User: How can a nanobody grip a surface where oily side chains sit among charged ones? The target is an AhpC/TSA family protein from Actinomycetes, possibly just one domain of it.

Target sequence: MTALTTRAALAATAVLLAATACSSGTDLADVDYYLDLSDDPMPASEMELSTLDGDPWHFTDVADDRLTLLFFGYTSCPDVCPMTMAEIALALENAEADAEDFDVVMVTSDPARDTGEQLRSWLDRFDPDFQGVRGDIDVTVEAAMDYGVPIEAPQETDGEYLVSHGGRIIVLTPDGEAAGLFEEGVEADEIAELLPVLSGELL

Starting nanobody: QVQLQESGGGLVQPGGSLRLSCAASGSLSIYLAVGWYRQPPGKQREWVATIVLDFITNYADSVKGRFAISRDNAKNTVYLQMNDLKPEDTAVYYCNAFRGLERSWGQGTQVTVSS

The two are predicted to dock like this:
Amino acid sequence: MTALTTRAALAATAVLLAATACSSGTDLADVDYYLDLSDDPMPASEMELSTLDGDPWHFTDVADDRLTLLFFGYTSCPDVCPMTMAEIALALENAEADAEDFDVVMVTSDPARDTGEQLRSWLDRFDPDFQGVRGDIDVTVEAAMDYGVPIEAPQETDGEYLVSHGGRIIVLTPDGEAAGLFEEGVEADEIAELLPVLSGELL
Amino acid sequence: QVQLQESGGGLVQPGGSLRLSCAASGSLSIYLAVGWYRQPPGKQREWVATIVLDFITNYADSVKGRFAISRDNAKNTVYLQMNDLKPEDTAVYYCNAFRGLERSWGQGTQVTVSS
Repeated sequence: MTALTTRAALAATAVLLAATACSSGTDLADVDYYLDLSDDPMPASEMELSTLDGDPWHFTDVADDRLTLLFFGYTSCPDVCPMTMAEIALALENAEADAEDFDVVMVTSDPARDTGEQLRSWLDRFDPDFQGVRGDIDVTVEAAMDYGVPIEAPQETDGEYLVSHGGRIIVLTPDGEAAGLFEEGVEADEIAELLPVLSGELL
Repeated sequence: QVQLQESGGGLVQPGGSLRLSCAASGSLSIYLAVGWYRQPPGKQREWVATIVLDFITNYADSVKGRFAISRDNAKNTVYLQMNDLKPEDTAVYYCNAFRGLERSWGQGTQVTVSS
């Protein structure tokens, strides 16, 4: 009698601990560095850009079995763009096998200066597998707006050439839809923490 | 927040060289990037160079090929080697350490390029 009731109490405790452990994972809605859009993703942009080899490229051309980390930036950016790309590269390195579900695409917001060669050389400093995309600046501006990260075409003011960039990292599904956004200033350990959660929920 | 102190400024002739140092009061290694900025007389502060981690370097077009940024985390110091200096390089030079959205600025060092 006593051994059965003790085992029933331990079993109930084990069930409660298991339920607590099941609920203790990272919830995308609870982190302040990520905007979760998985219940109402932004539709894939219909804009046509180009690969660095000059082939047509669409946001639906992303891999069908991976998520894509998408960023709008430019190679002559003082701080945000190289910091963002470095945080992504560090996050993927730290995530080890969990990084295998992710591709990285940077769309240049300064196609006049970011030639295919310039963009390839710059991206190689972070990771040779990072993809570059370029195209008409007006098309690029519309694509960024479609994903809720508005940029402006480059402008010349008082002898300065001013270029816009996105501040956020966009998480694309295999269909090219934006299922979430990492906020500007996100760090590599924060990105790496979410990678297995994102692949588990979105793939 | 780290405290930064620049040094190595001074008066130099056109075509000359200077090496600026930016010394940190604490561990610099927790800062992903360090940049150099300059403020020419009567103008807004402008970007010069950035080093991300200790090997990814980016330069403003006006200094590319003449300036080199480097970082020594063991010494908690960032350097700006400035070669082939021109009168338009005259400015107060500031270093800035970056971590996420956090920015820590130094006090500046004057560089004057004049014959």

Advisor: It has to cover nonpolar patches without stranding charges away from water. All structures and outcomes here are model predictions, untested by experiment. Numbering is sequential along each chain, not an antibody scheme. Each step alters the reference, meaning the best design so far.

User: What does V52I do in the binder's CDR2?

Advisor: Val52 rests on the target's Pro82. With isoleucine the modelled interaction gets weaker, and no reliable pose emerges. There may be little room for an extra carbon.

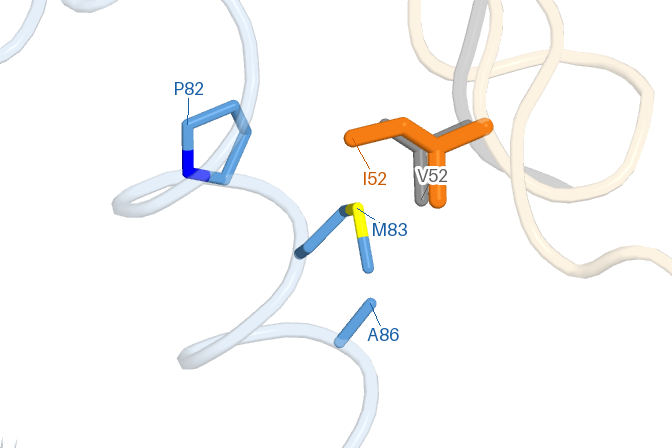
V52I near target Pro82, Met83 and Ala86, with the old side chain gray, the new one orange and target residues blue. The close-ups each come from a single predicted structure, whose polar contacts are dashed; the description keeps to bonds found in a majority of the models.

User: What about L32R, F98H and R103H together?

Advisor: In CDR1, Leu32 touches the target's Met83 and Glu87. In CDR3, Phe98 lies against target Asp79 and Met83, and Arg103 forms a salt bridge with Asp79. The modelled interaction becomes much weaker, with no dependable pose. Losing nonpolar cover and a charge pair could both matter, but the effects cannot be separated.

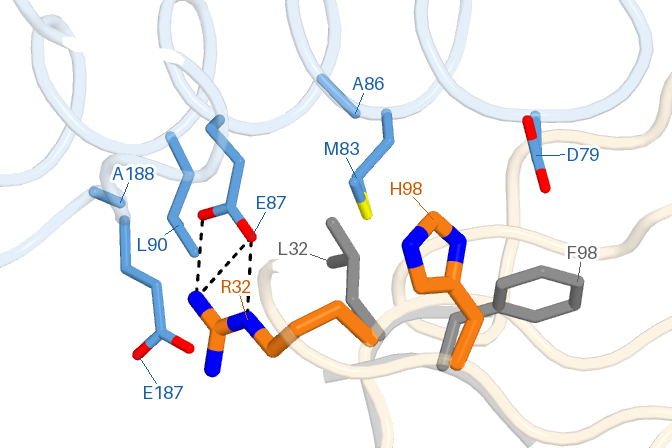
L32R and F98H near target Asp79, Met83 and Glu87.

User: And A33I, in CDR1?

Advisor: Ala33 sits against the target's Met83. The substitution weakens the modelled interaction and leaves the pose uncertain. A branched side chain probably crowds a spot that suits a methyl group.

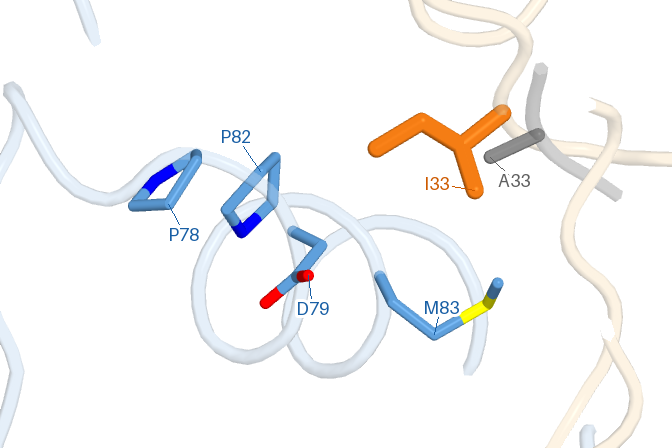
A33I near target Pro78, Pro82 and Met83.

User: How does N58F fare in CDR2?

Advisor: Asn58 hydrogen-bonds to the target's Trp122 and the backbone of its Thr75 and Cys77. The modelled interaction gets stronger, making this the reference. Phe58 nestles against target Pro82, Trp122 and Phe126, and burying a ring there seems to outweigh the lost hydrogen bonds. Elsewhere, binder Leu53 reaches Ala86 and binder Arg99 reaches Glu187, while binder Asp61 loses its salt bridge to Arg113.

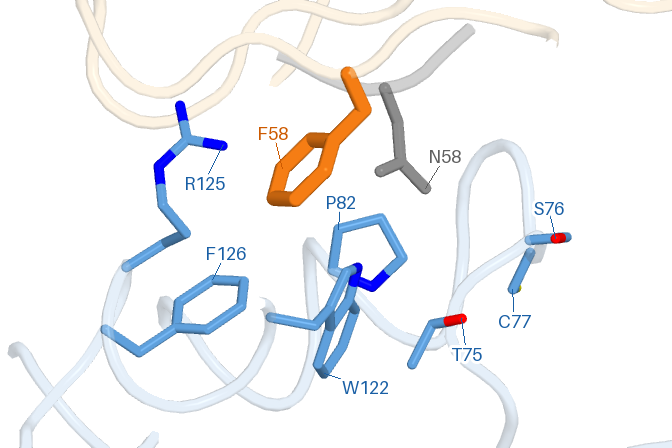
N58F among target Cys77, Pro82, Trp122 and Phe126.

User: What happens with L32I?

Advisor: In the new reference, Leu32 touches the target's Glu87. The modelled interaction is essentially unchanged, so leucine stays. Ile32 also reaches target Met83 and Ala86, but binder Arg99 stops packing against Glu187, perhaps offsetting that gain.

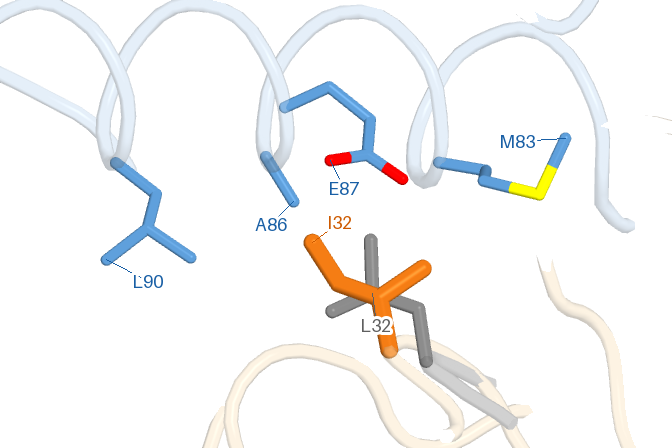
L32I beside target Met83, Ala86 and Glu87.

User: Suppose T50K, R99H and L101H come together.

Advisor: Thr50, in CDR2, hydrogen-bonds to the backbone of target Pro78. In CDR3, Arg99 forms salt bridges with target Glu87 and Glu187, and Leu101 touches Glu184. The modelled interaction weakens sharply, and no trustworthy pose remains. Lysine may be too long, and mostly neutral histidine replaces arginine poorly, though no substitution can be singled out.

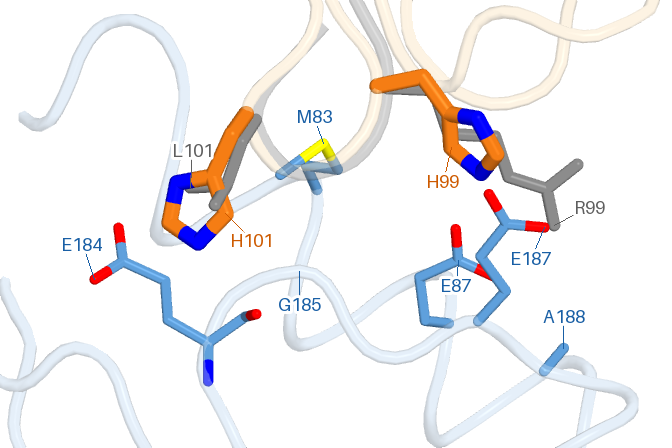
R99H and L101H, laid onto the reference's pose, near target Glu87, Glu184 and Glu187.

User: What of V52F, F98N and R99N?

Advisor: Val52 meets the target's Pro82, Phe98 its Asp79 and Met83, and Arg99 its Glu87 and Glu187. Together they give a far weaker modelled interaction and no settled pose. Crowding, lost packing and lost charge are all plausible causes.

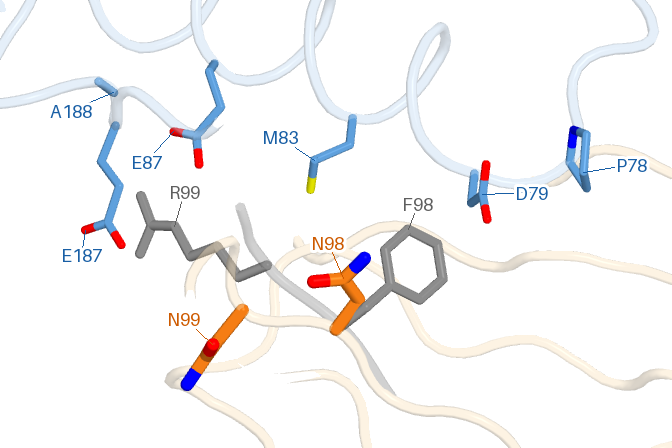
F98N and R99N, laid onto the reference's pose, near target Asp79, Met83, Glu87 and Glu187.

User: And L32K with L53G and F58D?

Advisor: Leu32 contacts the target's Glu87, Leu53 in CDR2 its Ala86, and Phe58 its Pro82, Trp122 and Phe126. The modelled interaction is much weaker, without a credible pose. The set strips away nonpolar surface and puts a charge by the aromatic patch, so the cost may be shared.

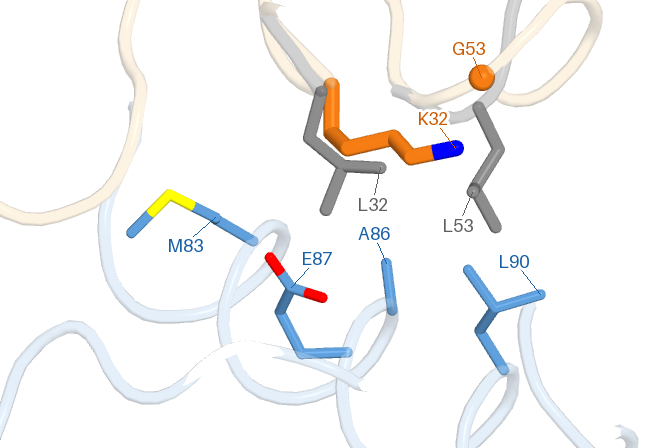
L32K and L53G, laid onto the reference's pose, near target Ala86, Glu87 and Leu90.

User: Does L32V make a difference?

Advisor: Leu32 leans on the target's Glu87. The modelled interaction holds about level, and the reference stands. Valine keeps that contact, suggesting leucine's full length is unnecessary.

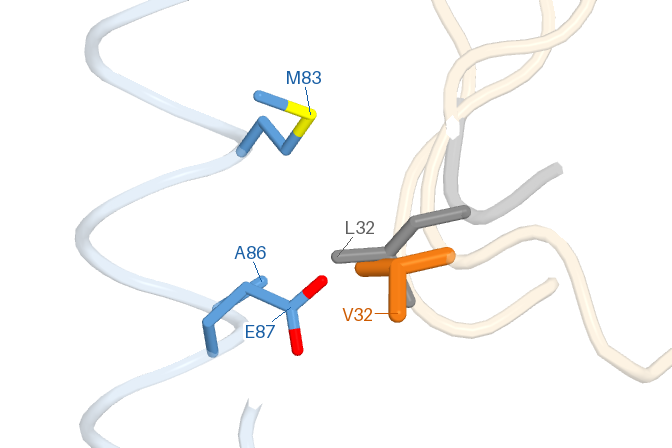
L32V beside target Met83, Ala86 and Glu87.

User: What does R99Y do?

Advisor: Arg99 pairs with the target's Glu87 and Glu187. Tyrosine makes the modelled interaction far weaker, and the pose is unresolved. A neutral ring cannot form those salt bridges and may fit badly between the acids.

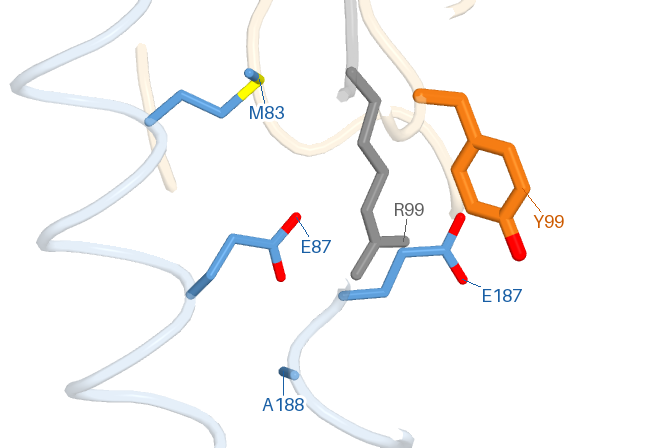
R99Y near target Glu87 and Glu187.

User: How about L32F?

Advisor: Leu32 again starts against the target's Glu87. A much weaker modelled interaction follows, with no reliable placement. Since leucine, isoleucine and valine all fit, the ring is probably too bulky.

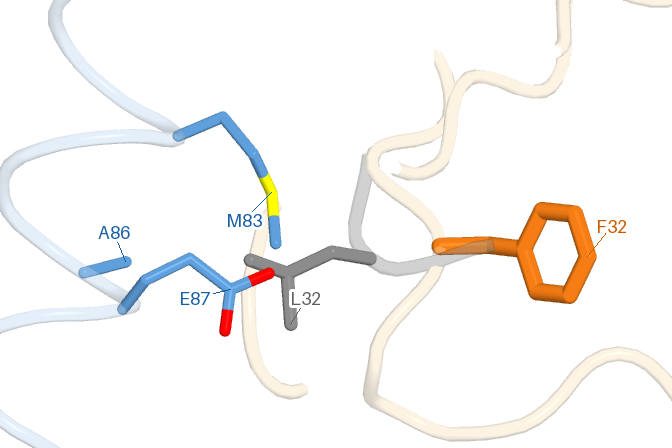
L32F near target Met83, Ala86 and Glu87.

User: What comes of F58I?

Advisor: Phe58 lies against the target's Pro82, Trp122 and Phe126. The modelled interaction gets much weaker, and no clear pose is found. Being nonpolar seems insufficient, as isoleucine offers neither phenylalanine's flat face nor asparagine's hydrogen bonds.

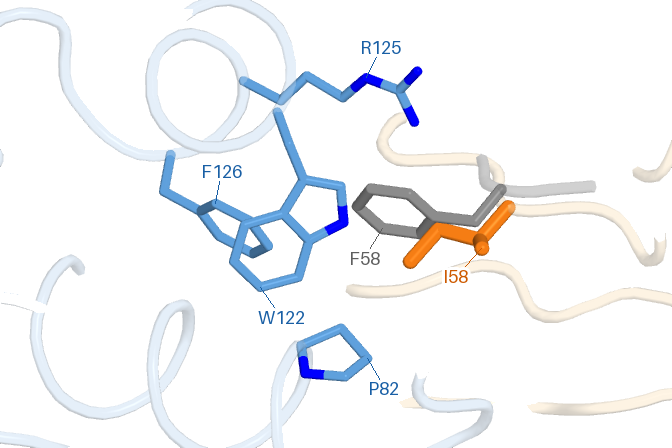
F58I near target Pro82, Trp122 and Phe126.

User: And R99G?

Advisor: Arg99 bridges to the target's Glu87 and Glu187. With glycine the modelled interaction weakens, though less than with tyrosine. Gly99 only grazes target Met83. Both substitutions remove the charge, which likely matters, and tyrosine may add crowding.

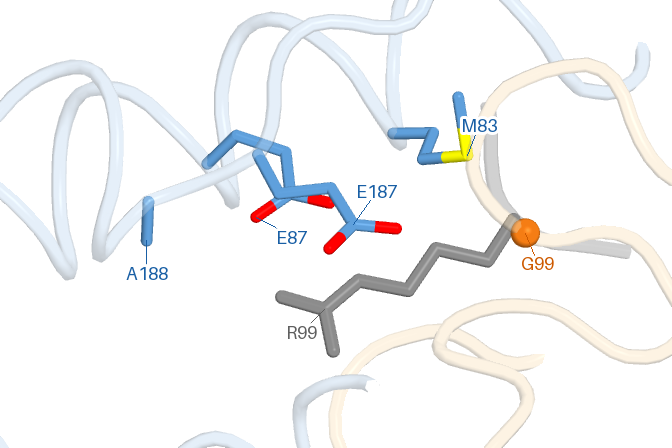
R99G near target Met83, Glu87 and Glu187.

User: What if I30R, L32I and T57A are combined?

Advisor: Ile30, in CDR1, has no lasting target contact, Leu32 touches target Glu87, and the backbone of Thr57, in CDR2, hydrogen-bonds to target Arg125. The modelled interaction strengthens, and all three substitutions enter the reference. Arg30 finds no steady partner, Ala57 keeps the backbone bond, and Ile32 contacts target Met83, Ala86 and Glu87. L32I alone makes little difference, so these contacts do not explain the gain.

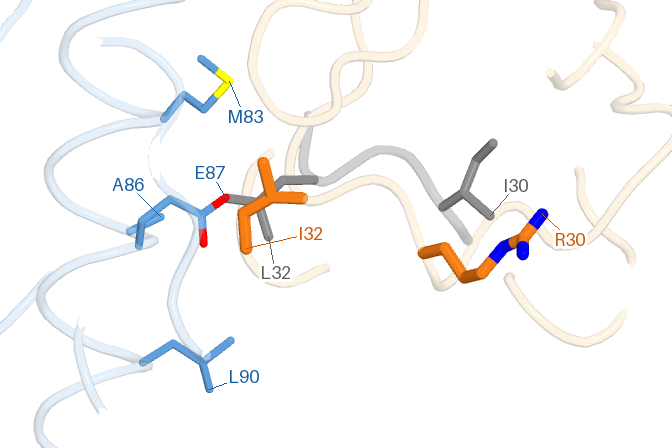
L32I and I30R, shown with target Met83, Ala86, Glu87 and Leu90.

User: What does F98M bring?

Advisor: Phe98 presses on the target's Asp79 and Met83. The modelled interaction gets much stronger, and this becomes the reference. Met98 touches only Met83, which binder Arg103 now also contacts, while binder Tyr37 loses a hydrogen bond to Asp79. A flexible chain may fit Met83 better than a rigid ring while crowding the acid less.

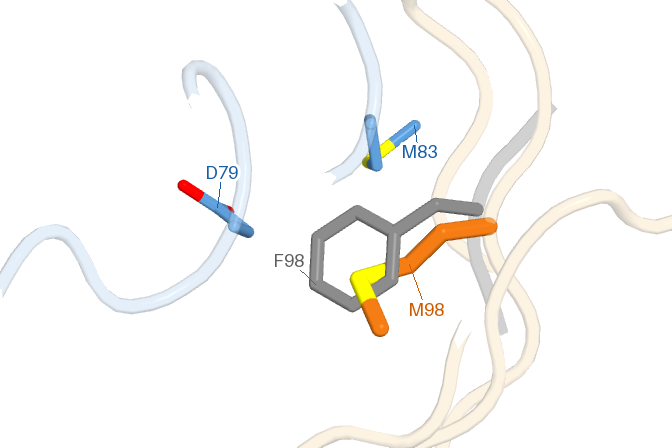
F98M beside target Asp79 and Met83.

User: How does I56W turn out in CDR2?

Advisor: Ile56 rests on the target's Arg125 and Phe126. The modelled interaction becomes far weaker. Trp56 keeps those contacts, reaches target Ala86 and hydrogen-bonds to the backbone of Arg125, and binder Phe58 also meets Arg125. However, binder Val52 and Leu53 both lose Ala86, so the large ring may displace better-fitting neighbours.

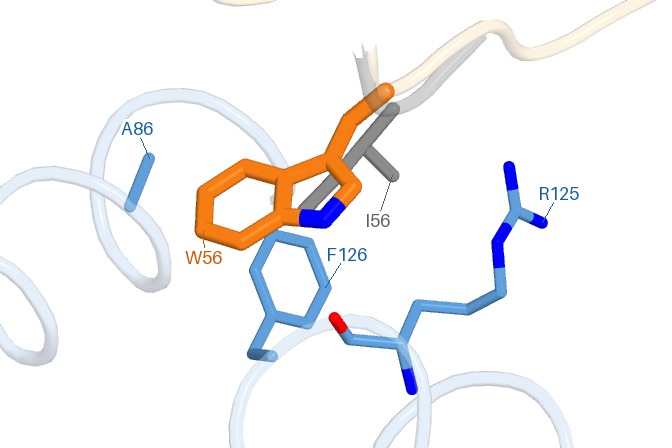
I56W beside target Ala86, Arg125 and Phe126.

User: What about L101T?

Advisor: Leu101 lies on the target's Glu184 and Gly185. Little changes in the modelled interaction, and leucine is retained. Thr101 merely brushes those residues, suggesting this contact contributes little.

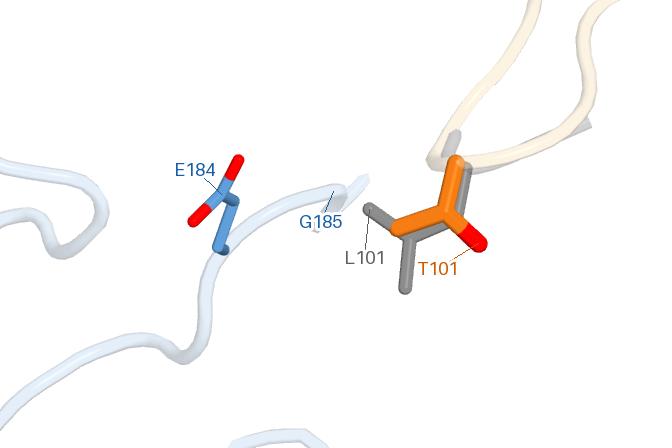
L101T near target Glu184 and Gly185.

User: And I32L?

Advisor: Ile32 contacts the target's Met83, Ala86 and Glu87. The modelled interaction stays about the same, so the reference keeps isoleucine. Leucine touches the same residues, although binder Arg103 loses Met83. The two side chains appear interchangeable here.

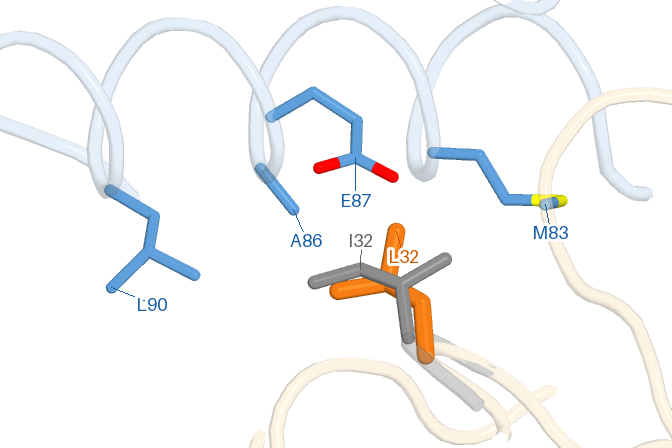
I32L beside target Met83, Ala86 and Glu87.

User: Which design comes out best, and what does this target want?

Advisor: The best carries I30R, L32I, N58F, T57A and F98M. Its predicted interaction is far stronger than the starting design's, with a confidently modelled interface.

Final nanobody: QVQLQESGGGLVQPGGSLRLSCAASGSLSRYIAVGWYRQPPGKQREWVATIVLDFIAFYADSVKGRFAISRDNAKNTVYLQMNDLKPEDTAVYYCNAMRGLERSWGQGTQVTVSS

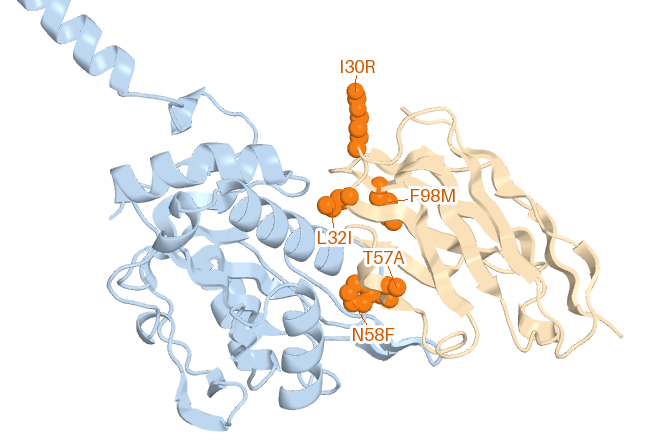
The final complex, with the target pale blue, the binder pale orange and side chains that differ from the start as orange spheres.

The predictions favor closely fitted nonpolar side chains flanked by positive charges. On the binder, that means phenylalanine at 58 against the target's Pro82, Trp122 and Phe126, methionine at 98 against Met83, and isoleucine, leucine or valine at 32 near Glu87. They also favor keeping Ala33, Val52 and Ile56 compact, and arginine at 99 facing target Glu187.

The best model retains binder Arg103 paired with Asp79, Trp47 and Thr50 at Pro78, Leu53 on Ala86 and Leu90, and the backbone bond from position 57 to Arg125, though their individual worth is not isolated. Position 101 accepts threonine as well as leucine. The predictions argue against extra bulk at binder positions 32, 33, 52 and 56, isoleucine at 58, and losing the charge at 99.